An antibody Fv against an Aeromonas DUF1413 domain

The surface that this antibody covers on its target, a DUF1413 domain-containing protein from Aeromonas, is mostly helical, with short loops and a little strand alongside. It mixes polar side chains, including exposed lysines, with a few nonpolar ones. Nothing here is measured: all structures and effects on binding are computed predictions.

The target sequence is: MNMLNTAQIAQAQQLVDNMAKGTYTVKQIFGTSWANVPKKNLYGKCFKDAVMNGKINNIGFNTIKSNNHNVYDIK

The starting Fv is: VH: QVQLVQSGAEVKKPGASVKVSCKASGYSITSGGFNWVRQAPGQGLEWIGWIGIGFDLTKYNEKFKGRVTMTRDTSISTAYMELSRLRSDDTAVYYCATEAHIGRSWLFYWGQGTLVTVSS VL: DIQMTQSPSSLSASVGDRVTITCKASQNIDDDLAWFQQKPGKAPKALIYSASSLQSGVPSRFSGSGSGTDFTLTISSLQPEDFATYYCQQYYDSPLTFGQGTKLEIK

The two are predicted to dock like this:
């Protein structure tokens, strides 16, 4: 997986659309379902790339937290 | 108000299959997918698996792999769990559960439970 | 698999008491821990998520603390409706696993 495919982008968009305005990691956006994501580090990288390239609406990259966790602004 | 409403109790013989449904209403709350959890009489909670919205649509507890199938129909906001080759130790209350982010809160919702009794 | 161990397995207390229940994970789970309350014949009800965040609609006498492997649920002043079984659950990695439960009984 080099980048999120069309289905993964649609899933990510649904997750983002259901979040309240605020700041979140990708883990927080997924909630407890994050436990079921395979290859979480690779997914996190691909998710960041999708946000940075404007493929997911209403979300922007904010910063990197102390644990190298990417933080995103929703809305 | 979010609700998860499950199908009614079932009585089955060993070797049969059961399919339990879980209908979500209130919000469009299926963003995190559906978990299935069971509880045998007088026992604790045991996770069976999860069905989600993504490229990995299902994840099953290895204990049930080969006997469990989880599906969903998003048009009616309903998840299904089918357990095959039933044994007497599959007697339990089966719960569906999901979570949603409403405002700034995670909200966990559980169905009312479905008693499945497996007896000869 | 991540094992969750609750202590105590059962507990007797009186209305108004302060109660603590602990949950220990067999490995680091960060703060990926929820607490549930279950009354006989009823589905579990969520109390706490992310180790310390109170679920909406849950009374403020419930609180959670901890991270890593050691977690605590506290009820600051027991009410009659709080007598139930309490479960912790990790959601750090699959399979999702629960503690064995702590039964809280009236003295």

Antibody residues are marked HC (heavy chain) or LC (light chain) and numbered sequentially along each chain. Each trial is compared with the current lead, initially the starting Fv.

The model says that the first mutation, HC H101M in CDR-H3, weakens the interface. The histidine rests against target M19, whereas the variant has no reliable pose. Methionine might seem a natural partner for M19, but it lacks the ring and its hydrogen-bonding nitrogens, either of which may matter.

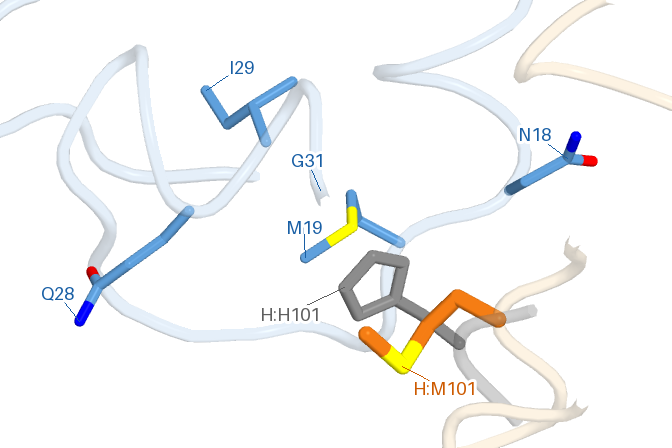
HC H101M near target M19, Q28 and I29, with the old side chain gray, the new one orange and target residues blue. Each close-up shows one of several predicted models, with close polar atoms joined by dashes; a bond that most other predictions lack is treated as absent in the text.

The HC R104D change, in the same loop, is predicted to hurt binding. Arginine hydrogen-bonds to the backbone of target K21. Aspartate is shorter and cannot donate such a bond, which may explain why the variant is not placed with confidence.

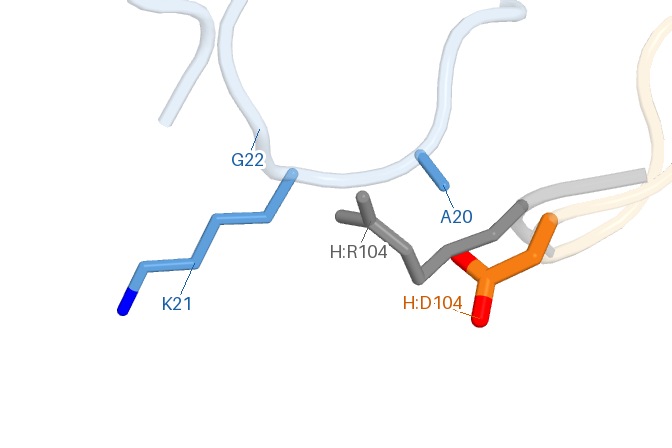
HC R104D beside target A20, K21 and G22.

Where LC D32E is made in CDR-L1, predicted affinity slips. The aspartate forms a salt bridge with target K27. Glutamate keeps the charge yet gives no dependable pose, suggesting that side-chain length matters too.

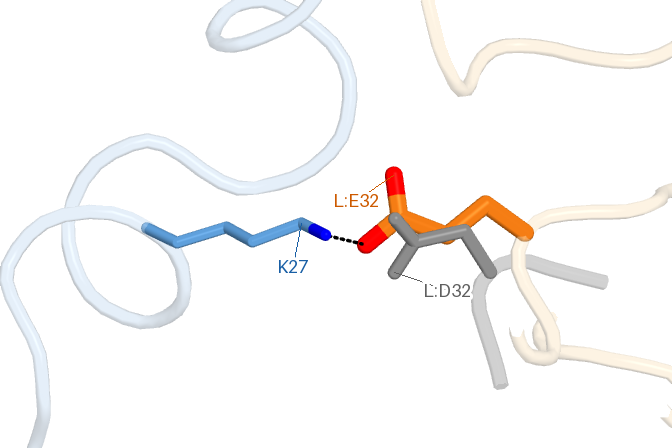
LC D32E beside target K27.

According to the model, HC W106Y in CDR-H3 strengthens the interface. Tryptophan lies against target G31, while tyrosine touches both G31 and T32, and HC R104 gains a hydrogen bond to the target T23 backbone. The smaller ring may let the loop settle more closely. This variant becomes the current lead.

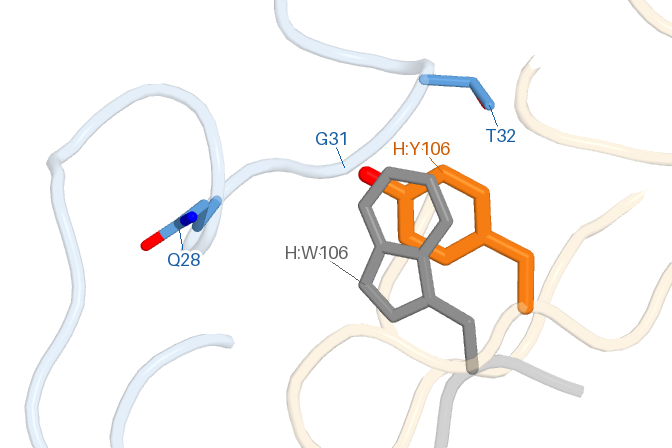
HC W106Y with target Q28, G31 and T32.

The HC L57N change in CDR-H2 is expected to hurt binding severely. Leucine leans on target Q8 and Q11, and with asparagine the pose becomes uncertain. Although glutamines have polar tips, their methylene groups offer a surface that leucine probably covers better.

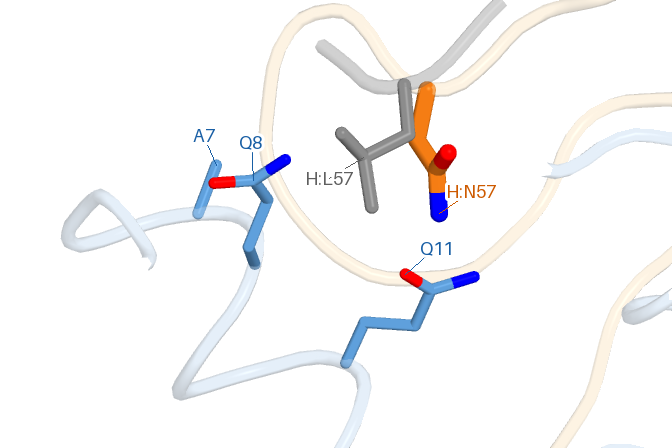
HC L57N with target A7, Q8 and Q11.

With LC D32R, predicted affinity falls sharply. The aspartate that pairs with target K27 gives way to a positive side chain, and no reliable pose emerges. Charge repulsion would explain why this costs more than glutamate does.

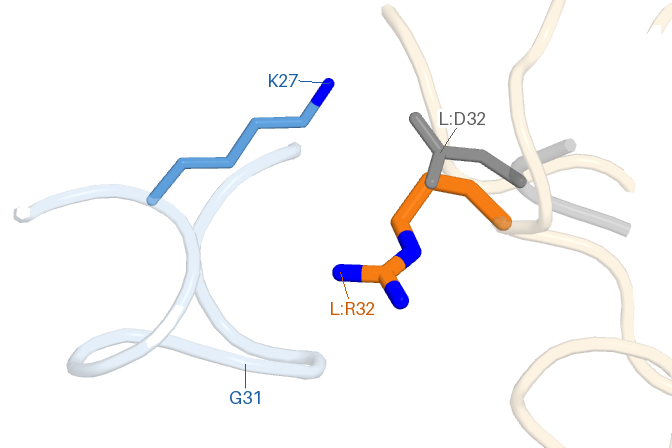
LC D32R with target K27 and G31.

The model says HC E99M, at the base of CDR-H3, greatly weakens the interface. Glutamate sits against target T32 and hydrogen-bonds to both its side chain and its backbone. Methionine has similar reach but is a poor hydrogen-bond partner, a plausible reason that the variant cannot be positioned confidently.

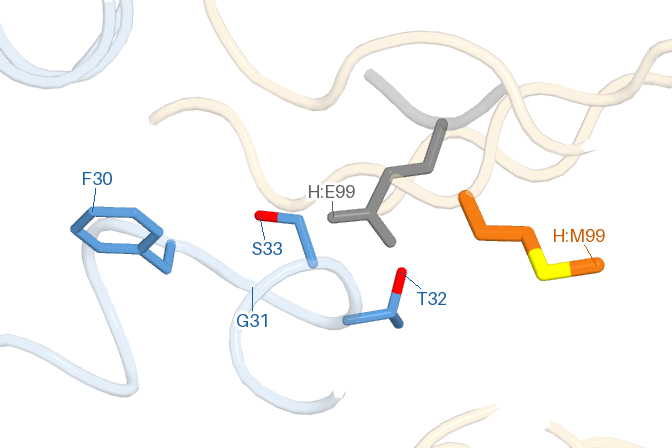
HC E99M near target G31, T32 and S33, with the variant laid onto the earlier design's pose.

The HC R104K change is predicted to help binding. In the current lead, arginine bonds to the target T23 backbone and touches Q28; lysine keeps both contacts and adds one with target Y24. Given the aspartate result, this setting seems to suit a long, positive donor, with the slimmer lysine fitting better. The current lead now carries HC W106Y and R104K.

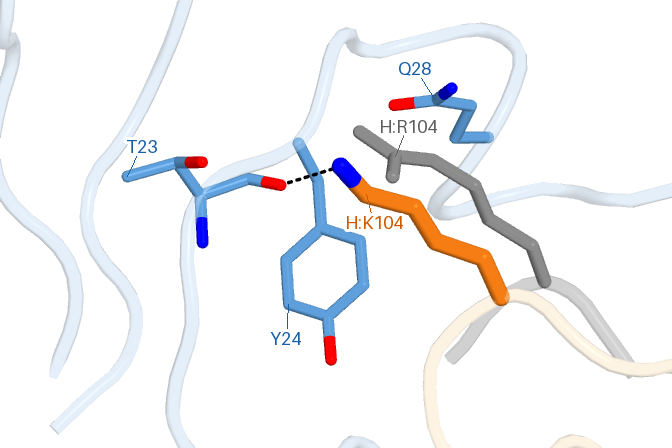
HC R104K with target T23, Y24 and Q28.

Where HC E99D is made, predicted affinity drops steeply. The shorter acid gives up glutamate's hydrogen bonds to target T32 and rests against S33. The HC A100 backbone takes over bonding to T32, but HC K104 loses target T23, Y24 and Q28. The loop appears to shift, giving up more than it recovers.

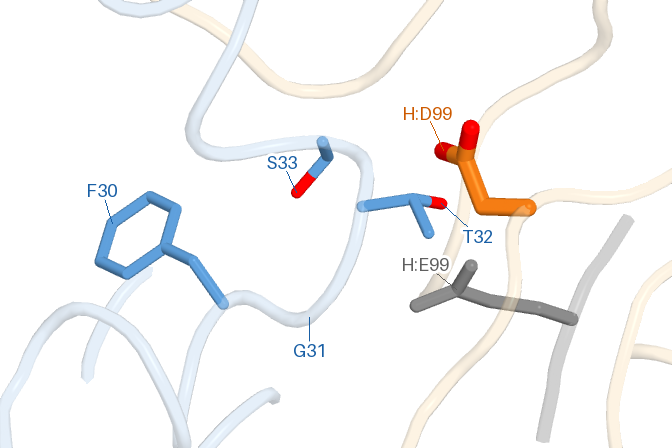
HC E99D with target G31, T32 and S33.

Together, HC L57N, E99D and G103M weaken the modelled interface greatly. Beforehand, HC L57 touches target Q11, HC E99 bonds to T32, and HC G103 in CDR-H3 only grazes M19, A20 and Y24. The variant has no trustworthy pose. Two of these mutations have already cost much separately, so the trial says little about the third.

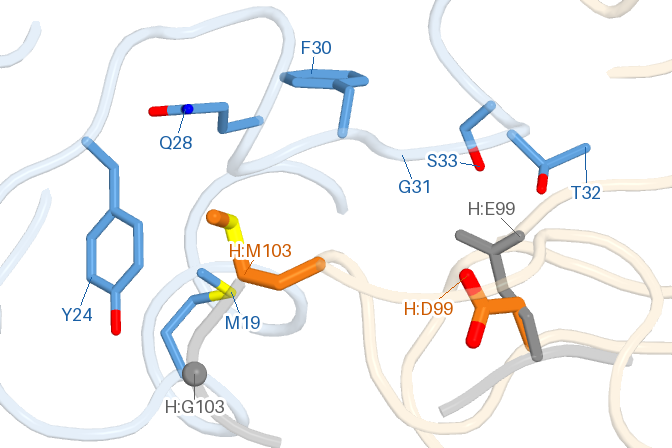
HC E99D and G103M with target M19, Y24, T32 and S33.

The HC L57N change, made alone on the current lead, is again predicted to hurt binding badly. The leucine now touches only target Q11, yet replacing it still leaves the pose unresolved. A modest nonpolar contact thus seems to matter, although leucine may also support the shape of CDR-H2.

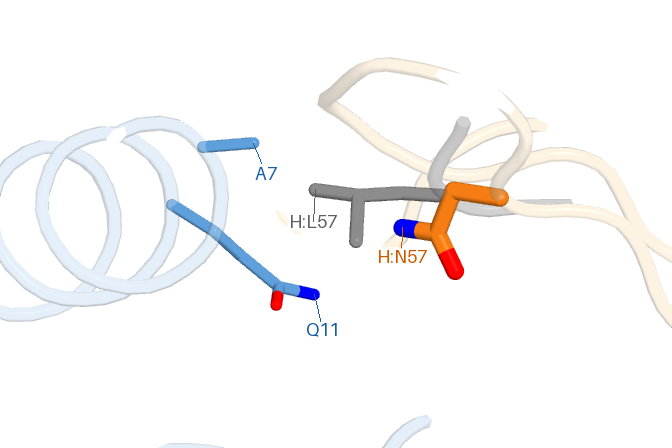
HC L57N with target A7 and Q11.

With HC G103M alone, predicted affinity slips. Methionine settles against target M19 and Y24, which glycine only brushes. The backbones of HC S31 and G54 gain hydrogen bonds to target N18 and Q14, and HC E99 touches S33. However, HC I53 stops packing against target Q11, and HC E99 loses its hydrogen bonds to T32. The added bulk seems to disturb anchors worth more than the new contacts.

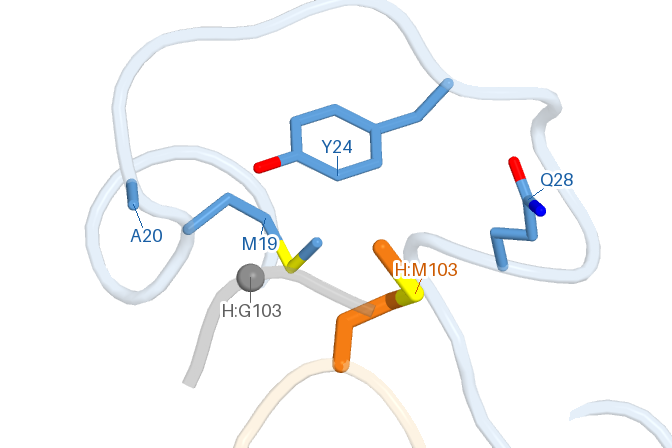
HC G103M with target M19, A20 and Y24.

The model says HC Y27S, S31T and G32F, all in CDR-H1, greatly weaken the interface. In the current lead, HC S31 lies against target N18, HC Y27 just reaches it, and HC G32 grazes target S33. No convincing pose survives. Removing one ring and adding another at a glycine could reshape the loop, but the individual effects cannot be separated.

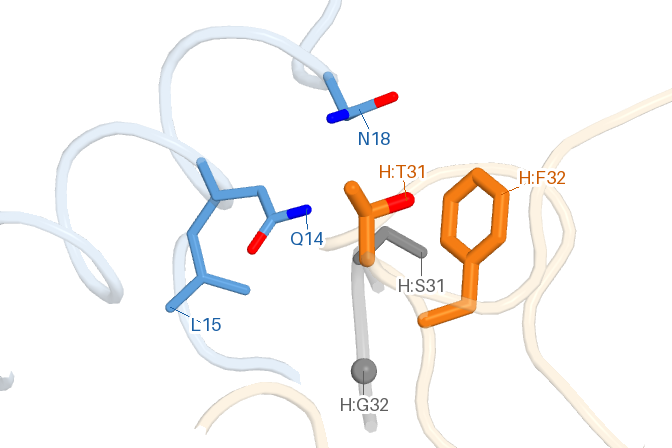
HC S31T and G32F with target Q14, L15 and N18.

The HC F108Y change in CDR-H3 is expected to hurt binding heavily. Phenylalanine sits against target T32, and the tyrosine variant has no secure placement. The only addition is a hydroxyl, which may lack room or a hydrogen-bond partner there.

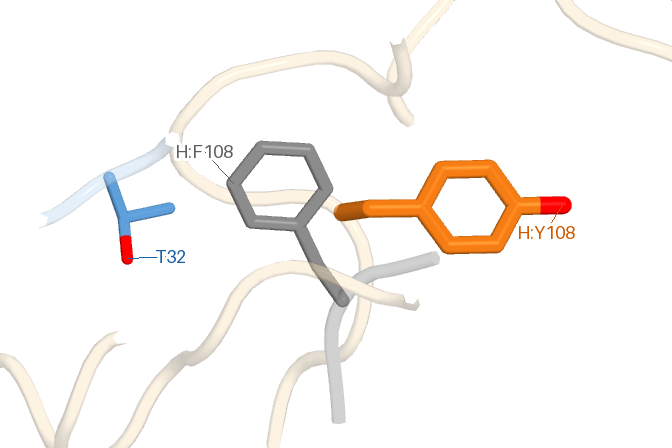
HC F108Y beside target T32.

Where HC E99D, G103M and L107R are made together, predicted affinity climbs. Aspartate exchanges glutamate's bonds to target T32 for contact with S33, and methionine lies against target M19 and A20, which glycine hardly reaches. Neither leucine nor arginine at HC 107 touches the target steadily. The HC A100 backbone now bonds to T32 and HC H101 to the target I29 backbone, while HC K104 loses target T23, Y24 and Q28.

Since HC E99D and G103M each lose alone, the mutations appear to cooperate in reseating CDR-H3. The arginine might act within the antibody, but the contacts do not reveal its role, and no variant isolates it. All three enter the current lead.

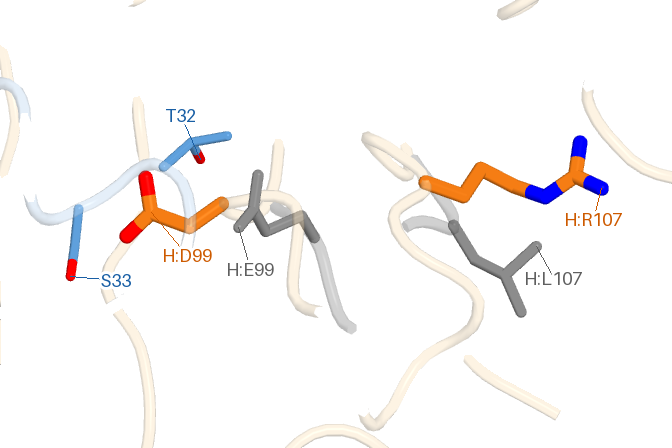
HC E99D and L107R with target T32 and S33, with the old binder laid onto the new pose.

In the model, LC S94L in CDR-L3 greatly weakens the interface. Serine touches target N36 and makes a backbone-to-backbone hydrogen bond with A35. With leucine the pose is indeterminate, perhaps because the larger side chain prevents so close an approach of the two backbones.

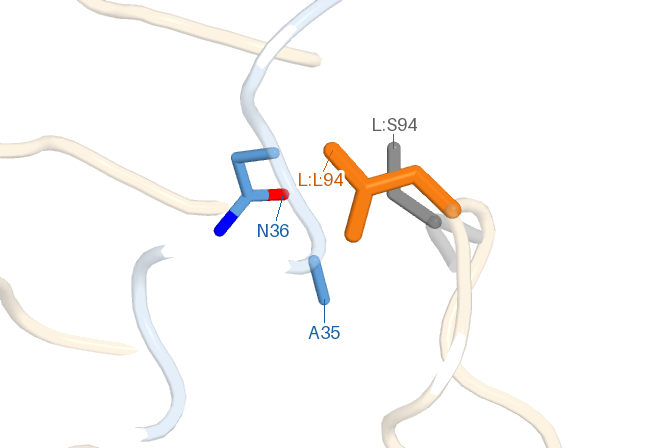
LC S94L with target A35 and N36.

The best design overall carries HC E99D, G103M, R104K, W106Y and L107R, all in CDR-H3. It has a confidently modelled interface and is predicted to bind far better than the starting Fv.

Its sequence is: VH: QVQLVQSGAEVKKPGASVKVSCKASGYSITSGGFNWVRQAPGQGLEWIGWIGIGFDLTKYNEKFKGRVTMTRDTSISTAYMELSRLRSDDTAVYYCATDAHIMKSYRFYWGQGTLVTVSS VL: DIQMTQSPSSLSASVGDRVTITCKASQNIDDDLAWFQQKPGKAPKALIYSASSLQSGVPSRFSGSGSGTDFTLTISSLQPEDFATYYCQQYYDSPLTFGQGTKLEIK

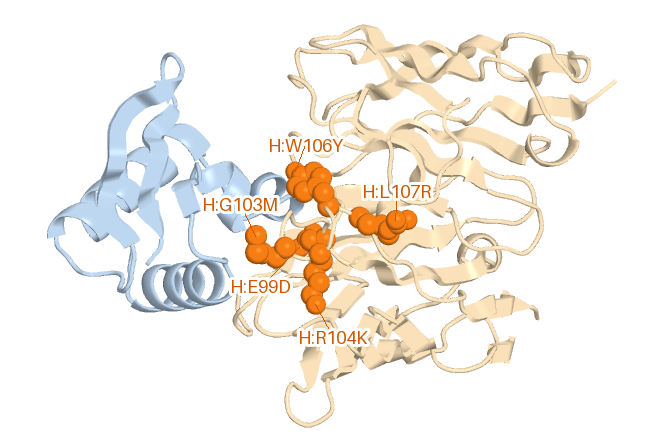
The final complex, with the target pale blue, the binder pale orange and side chains that differ from the start as orange spheres.

The predictions favor a binder centered on target T32, with hydrogen bonds to that residue and aromatic rings around it: tyrosine at HC 106, phenylalanine at HC 108 and the untested LC Y91. The bonds can come from glutamate at HC 99 or from the HC A100 backbone, but aspartate at HC 99 and methionine at HC 103 are favored only in the combination that includes HC R107. Histidine is preferred at HC 101, near target M19 and the Q28 and I29 backbone. Lysine does best at HC 104, although its target contacts are absent from the final pose.

Around this center, the predictions favor aspartate at LC 32 facing target K27, leucine at HC 57 against Q11, and a small residue at LC 94 beside A35 and N36. The untested LC D93 pairs with target K40. They disfavor lengthening or reversing the charged side chain at LC 32, an acid at HC 104, methionine at HC 99 or 101, added polarity at HC 57 or 108, bulk at LC 94, and the combined remodelling of CDR-H1 tried here.